# Shaping a minibinder for a VRR-NUC domain

How does a small protein grip a surface that is part bare backbone, part grease and part charge? That is the problem posed by our target, a VRR-NUC domain-containing protein from Nitrosomonadaceae. Its site offers an exposed strand, flanked by hydrophobic side chains and a largely acidic helix.

The target sequence: MTVLRRAARVDANQSEIVEAFRKLGCSVLIISQLKNCCDLIVARGHTAAVEVKDGRLPPSKRQLTEGEMGFMHSWKGLYFIVESLDDVLRVVKELEA

Our starting binder: MSEEIKIEFEKDDDGKLKVKIERRPDGRIIEINWESFKQLFEKDKNGKLVPKPKYKDKPPFSDEVLEEISKLL

Computed backbone of the complex, before any changes:
């Protein structure tokens, strides 16, 4: 089927997720190189920490690592796991509110 | 000054379960996948679901919320 099913499920990797956020008008800072941190800082009105997972993987491969759990638990702001382009749309809606 | 917590379970288009945690009064939102949400908890010696010690105070979960979560496991 089509490369991207715009009205349907789309699984994506980090580069596709970043591109989608930017195309939707968000600022994106990539910080995935930092240990025990999230992958992205994303802003549009509001700002969030975003962790990227590959939604095509089995559930056991999409869970946060221990370090990622620590970051999520201690983070005082908005936090989202993004596993697909559909999740990007959900996050942008939250950031605009 | 204690935080009030609202937890919602939502399915995405693929049927994946997402967990949205809203902290009040400040309105902060955390949305994670079910697989990661489960990592907040453990079973005690009686099989009762309890938060792991390092997550016990944030967010605080009532016994009612813990019972509902147990039904999803």
């Amino acid at each position: 089927m089509t490369v991207l099913r715009r009205a349907a499920r789309v699984d994506a990797n980090q580069s596709e997720i970043v591109e989608a956020f930017r195309k939707l008008g968000c600022s994106v800072l990539i910080i995935s190189q930092l240990k025990n941190c999230c992958d992205l800082i994303v802003a549009r009105g509001h700002t969030a920490a975003v962790e990227v997972k590959d939604g095509r993987l089995p559930p056991s491969k999409r869970q946060l690592t221990e370090g990622e759990m620590g970051f999520m638990h201690s983070w005082k702001g908005l936090y989202f796991i993004v596993e697909s382009l559909d999740d990007v749309l959900r996050v942008v809606k939250e950031l605009e509110a | 000054m204690s935080e009030e917590i609202k937890i919602e379970f939502e399915k995405d288009d693929d049927g994946k379960l997402k967990v949205k945690i809203e902290r009040r009064p400040d309105g902060r939102i955390i949305e994670i996948n079910w697989e990661s949400f489960k990592q907040l908890f453990e079973k005690d010696k009686n099989g009762k679901l309890v938060p792991k010690p390092k997550y016990k105070d944030k967010p605080p979960f009532s016994d009612e919320v813990l019972e509902e979560i147990s039904k999803l496991l």

Every structure and outcome here is computed, with nothing measured at the bench. The binder starts with its third strand paired to target Y79 and I81, and each trial builds on the best design so far.

## Trial 1: K to Y at position 20

Predicted affinity is lower. On the binder's second strand, K20 forms a salt bridge with target E94, which tyrosine only grazes. Losing that charge pair is the likely cost, so lysine stays.

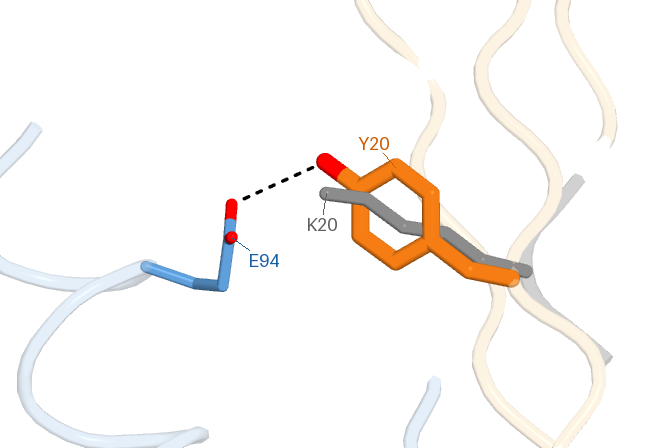
K to Y at position 20 beside target E94, with the old side chain gray, the new one orange and the target blue. Only one of the repeated predictions is pictured each time, with dashes for its possible hydrogen bonds; the text follows the consensus of the predictions, so the two can differ.

## Trial 2: D to K at position 13, I to L at 32, P to F at 59

Together these substitutions are expected to help, and all carry forward. In one binder loop, lysine replaces an acid that sat near target D86. In another, phenylalanine reaches target M72, where proline had no lasting contact. On the third strand, leucine keeps target Y79 and I81 but leaves M72. Charge relief and new packing are both plausible causes.

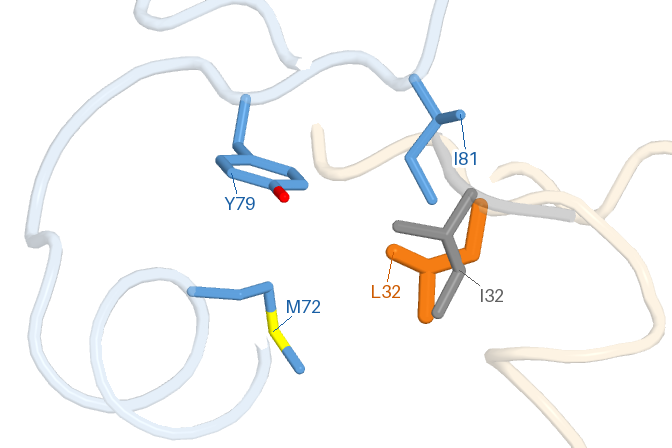
I to L at position 32, with target M72, Y79 and I81.

## Trial 3: E to S at position 4, K to R at 20, I to L at 30, V to Q at 65

Predicted affinity is higher, making this the best design so far. Arginine preserves the bridge to target E94, and leucine still rests against target M72 and Y79. Binder positions 4 and 65 make no stable contact. Binder I29 picks up target L78, but such similar contacts hardly explain the gain.

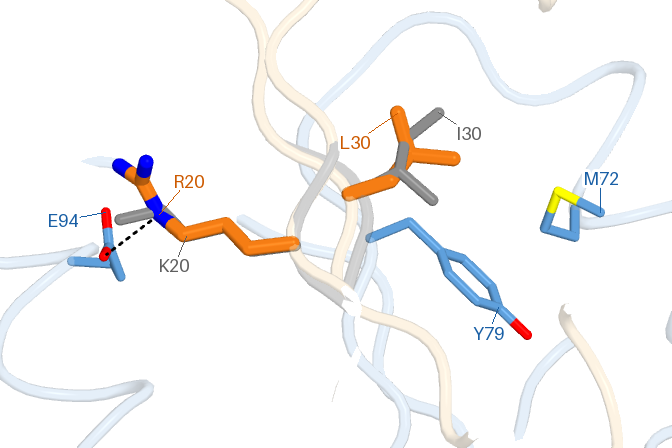
I to L at position 30 and K to R at 20, with target M72, Y79 and E94.

## Trial 4: K to Q at position 16

The prediction hardly moves. Binder K16, on the second strand, only brushes target G55, R62 and E83. Glutamine settles against target P59 without evident benefit, so we keep lysine.

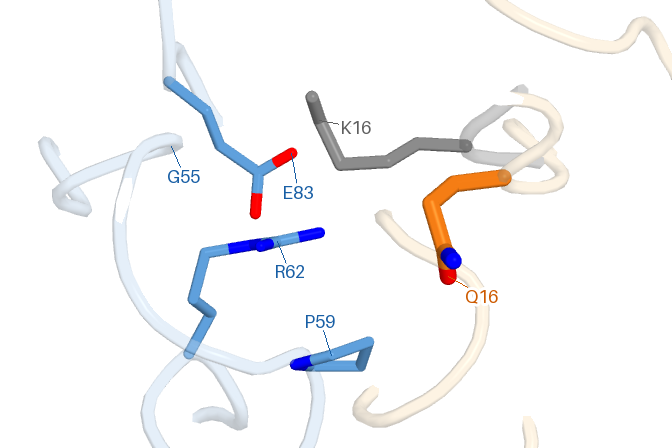
K to Q at position 16, with target G55, P59, R62 and E83.

## Trial 5: F to I at position 59

This substitution is expected to hurt. Isoleucine loses the packing on target M72, and binder D57 loses its hydrogen bond to target H73, although binder L40 gains target M69. Being hydrophobic seems insufficient here without the ring's reach. Phenylalanine stays.

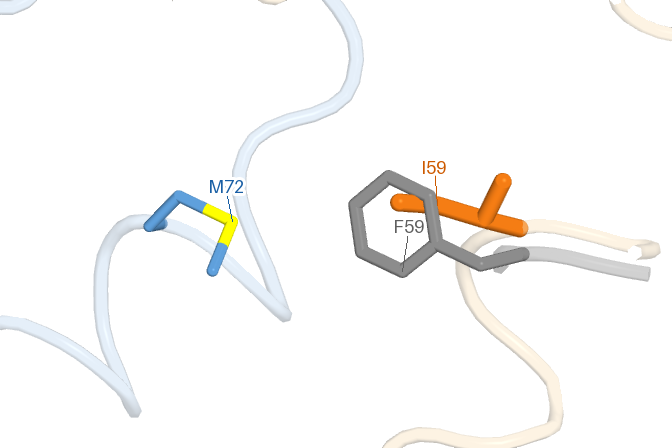
F to I at position 59, with target M72.

## Trial 6: R to I at position 20, E to R at 35, Y to N at 55

Predicted affinity is far lower, and we drop the set. The binder cannot be placed reliably, so we know only the old contacts: its R20 bridges target E94, its E35 lies against target P59 and Q63, and its Y55 against target M69 and H73. The new arginine might also repel target R62, but no single cause is isolated.

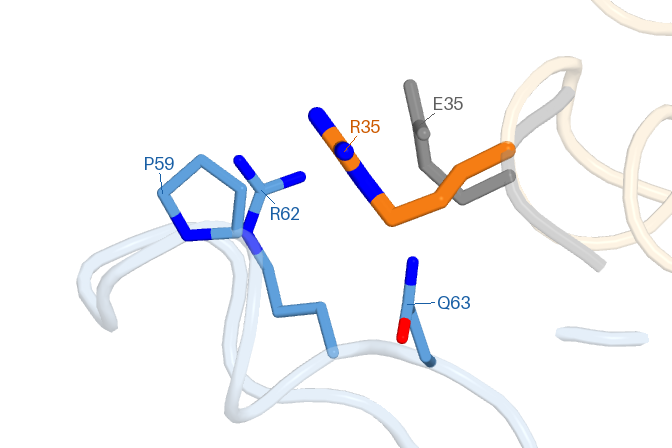
E to R at position 35, with target P59, R62 and Q63.

## Trial 7: K to N at position 16, R to I at 23, D to E at 26

These leave predicted affinity about level and are not kept. Asparagine, like lysine, only skims target R62, and the other two positions stay off the interface. Extra packing on target M69 and M72 brings no clear return.

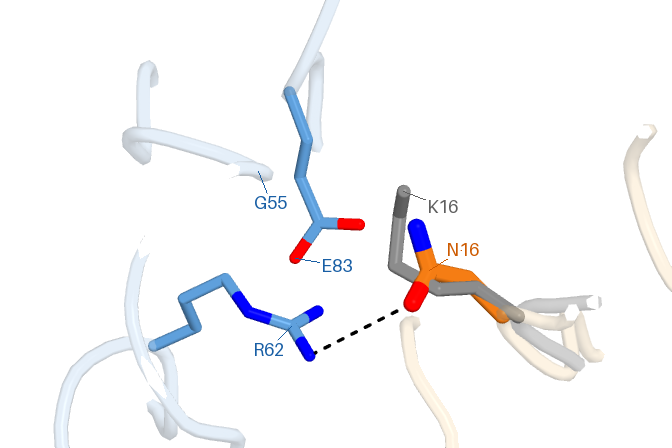
K to N at position 16, with target G55, R62 and E83.

## Trial 8: K to L at position 54

Leucine is expected neither to help nor to hurt. This second-helix position loses its salt bridge to target E66 but keeps its backbone hydrogen bond to target H73. The bridge looks dispensable, though binder K16 gains contacts that may compensate. We retain lysine.

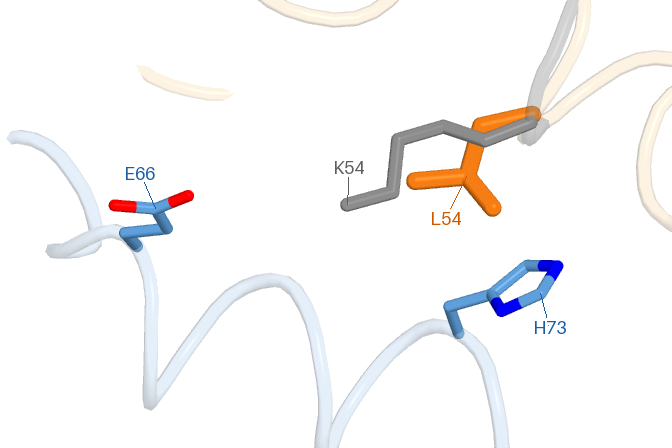
K to L at position 54, with target E66 and H73.

## Trial 9: K to Y at position 16

Predicted affinity is essentially unchanged, so lysine remains. Like glutamine, tyrosine trades glancing contacts for packing on target P59. Apparently a larger side chain adds little here.

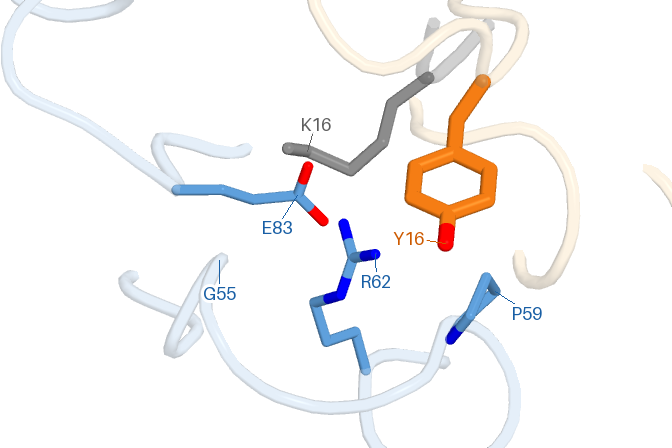
K to Y at position 16, with target G55, P59, R62 and E83.

## Trial 10: K to N at position 18, K to E at 58, F to H at 59

This combination is expected to hurt badly and is set aside. Asparagine gives up the second strand's salt bridges to target E83 and D87. Glutamate gains a bridge to target K76, but loses target M72 and a hydrogen bond to the target's W75 backbone. Histidine also lets go of M72. Losses in two regions probably add up.

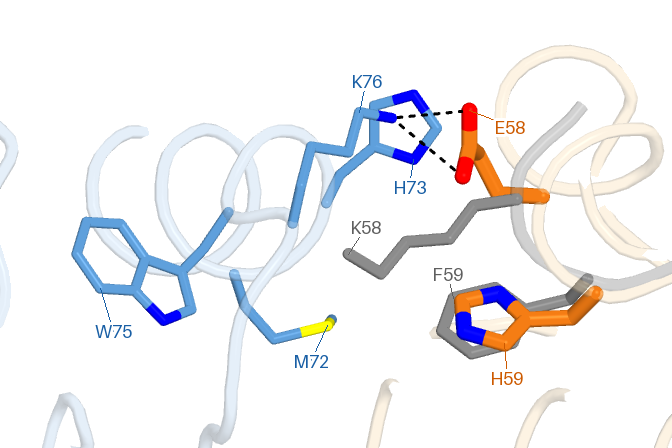
K to E at position 58 and F to H at 59, with target M72, H73, W75 and K76.

## Trial 11: K to D at position 13, K to Y at 18, L to N at 30, E to T at 35

Here predicted affinity is lower, and nothing carries forward. Aspartate turns a salt bridge with target D86 into a meeting of like charges. Tyrosine leans on target R90 instead of bridging E83 and D87. Asparagine swaps packing on target M72 and Y79 for a hydrogen bond to the target's G77 backbone, while threonine keeps target Q63 but loses P59. Any of these could contribute.

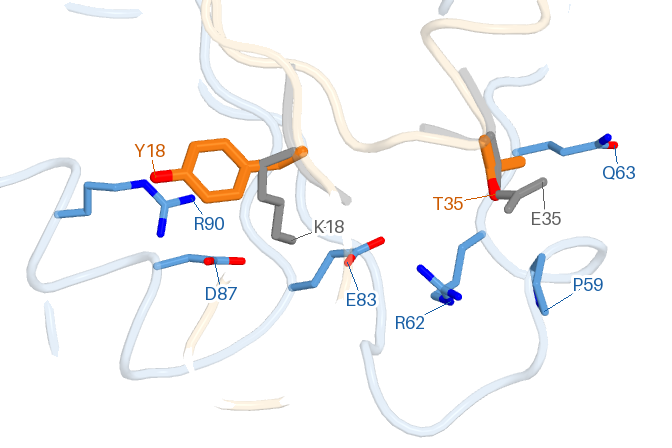
E to T at position 35 and K to Y at 18, with target P59, Q63, E83, D87 and R90.

## Trial 12: L to I at position 32

Reverting makes little difference to predicted affinity, and leucine stays. Both isomers sit against target Y79 and I81. This suggests that the gain in trial 2 comes from binder position 13, 59 or both.

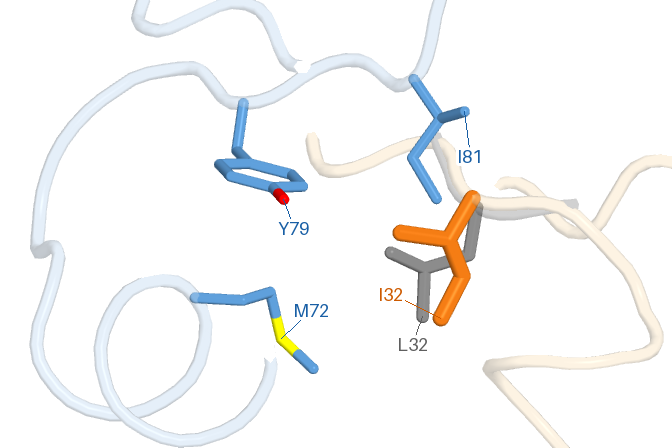
L to I at position 32, with target M72, Y79 and I81.

## Trial 13: K to R at position 11, K to N at 16

Predicted affinity holds steady, and neither substitution is adopted. Position 11, on the binder's first strand, has no lasting contact either way. Asparagine merely brushes target P59 and R62, replacing equally faint contacts.

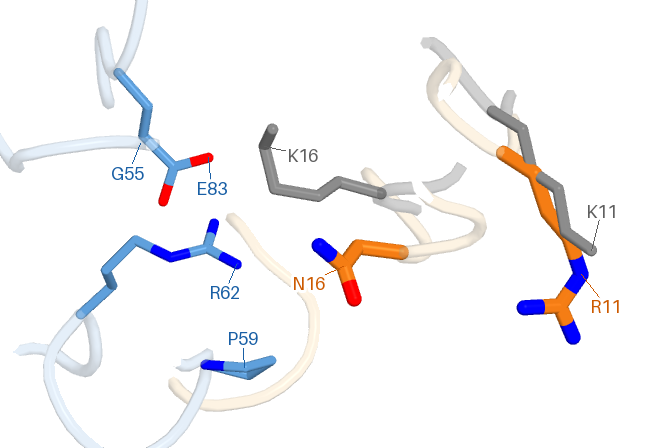
K to N at position 16 and K to R at 11, with target G55, P59, R62 and E83.

## Trial 14: K to E at position 16, S to R at 36, K to M at 58

We get much lower predicted affinity and discard all three. No trustworthy complex emerges. Beforehand, S36 on the binder's first helix nestles against target L64 and hydrogen-bonds to its backbone, so arginine may not fit. Disturbing binder K58's contacts with target M72, H73 and W75, or putting an acid near target E83, could also matter.

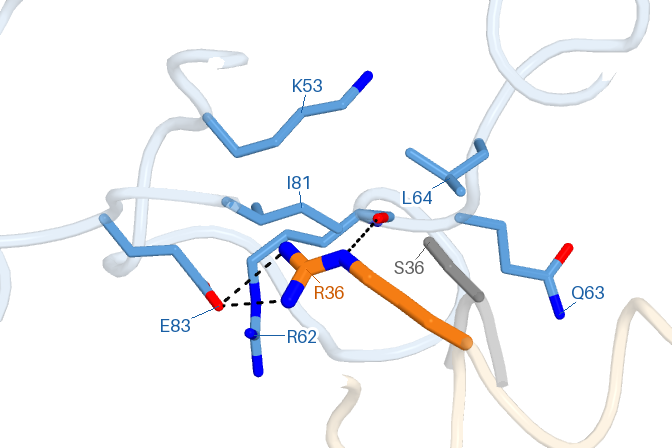
S to R at position 36, with target R62, Q63, L64 and I81.

## Trial 15: M to Q at position 1, I to V at 69

The pair is expected to help, and we keep both. One sits at the binder's amino terminus, the other in its third helix. Neither engages the target before or after, so contacts offer no explanation.

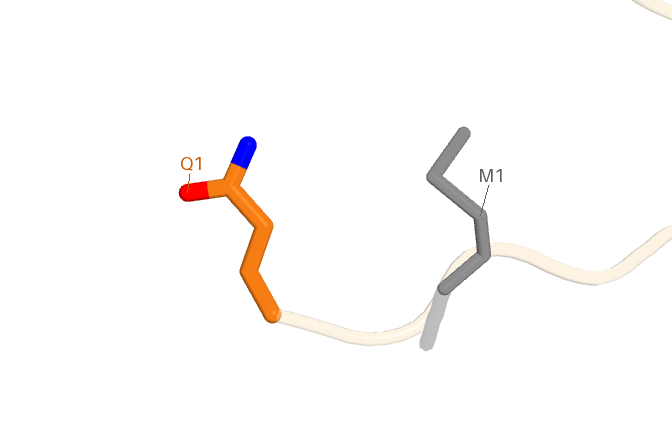
M to Q at position 1, with the old binder overlaid on the new pose and no target residue close enough to draw.

## Trial 16: K to F at position 18, E to W at 31, S to F at 36

Predicted affinity is far lower, so we leave these behind. Without a dependable placement, we can only infer why. The rings cannot reproduce binder K18's bridges to target E83 and D87, or binder E31's to target R90. Phenylalanine may also crowd target L64, where serine fits.

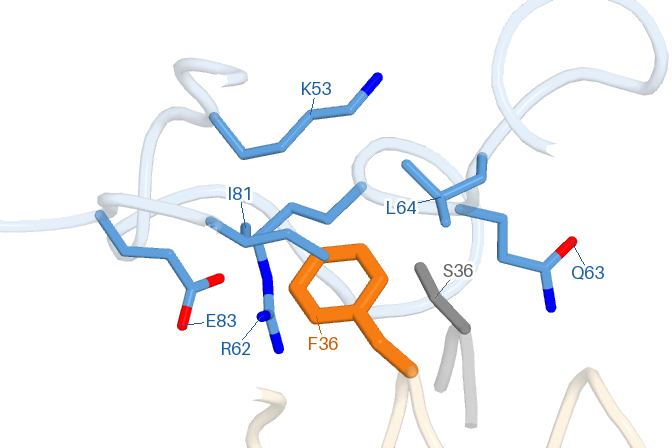
S to F at position 36, with target R62, Q63, L64 and I81.

## Trial 17: E to I at position 31

With isoleucine, predicted affinity is higher, and the substitution is kept. On the binder's third strand, glutamate bridges target R90 but sits near the target's acidic D87. Isoleucine preserves the backbone pairing and packing on target F80, and also packs against target R90 and E94. Binder E10 takes over the R90 bridge, while binder K13 loses its bridge to target D86. Broader packing and less repulsion at position 31 plausibly outweigh that loss.

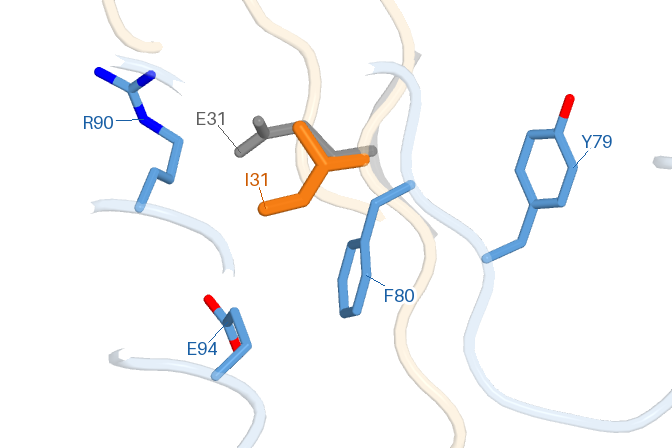
E to I at position 31, with target Y79, F80, R90 and E94.

## What this target wants

The best design overall comes from trial 17, with predicted affinity far higher than at the start and a confidently modelled interface.

Its sequence: QSESIKIEFEKDKDGKLKVRIERRPDGRILILNWESFKQLFEKDKNGKLVPKPKYKDKFPFSDEQLEEVSKLL

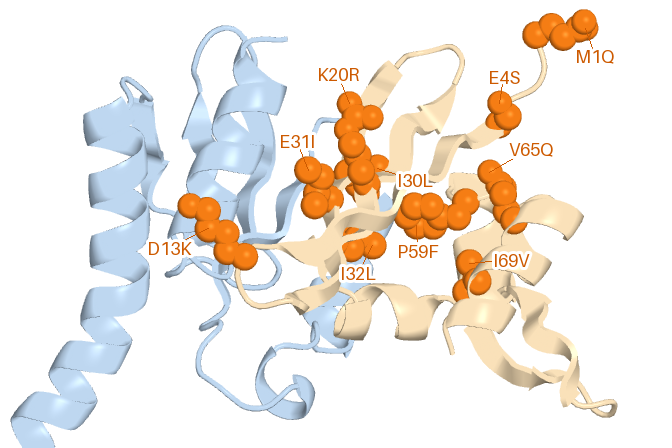
The final complex, with the target pale blue, the binder pale orange and side chains that differ from the start as orange spheres.

The predictions favor a hydrophobic binder strand at positions 29 to 32, paired with target Y79 and I81. Isoleucine is preferred over glutamate at 31, and either leucine or isoleucine serves at 32. Alongside, they favor positive residues at binder positions 18 and 20, and probably 13, facing the target's acids. They also favor phenylalanine at binder position 59 against target M72, with binder Y55 and K58 retained around target H73.

Binder position 16 tolerates several side chains, and 54 accepts leucine. The predictions argue against losing the charge at 20 or the phenyl ring at 59. Bulk at 36, an acid at 13 and a polar residue at 30 also look worth avoiding, although we see those only in combination with other substitutions.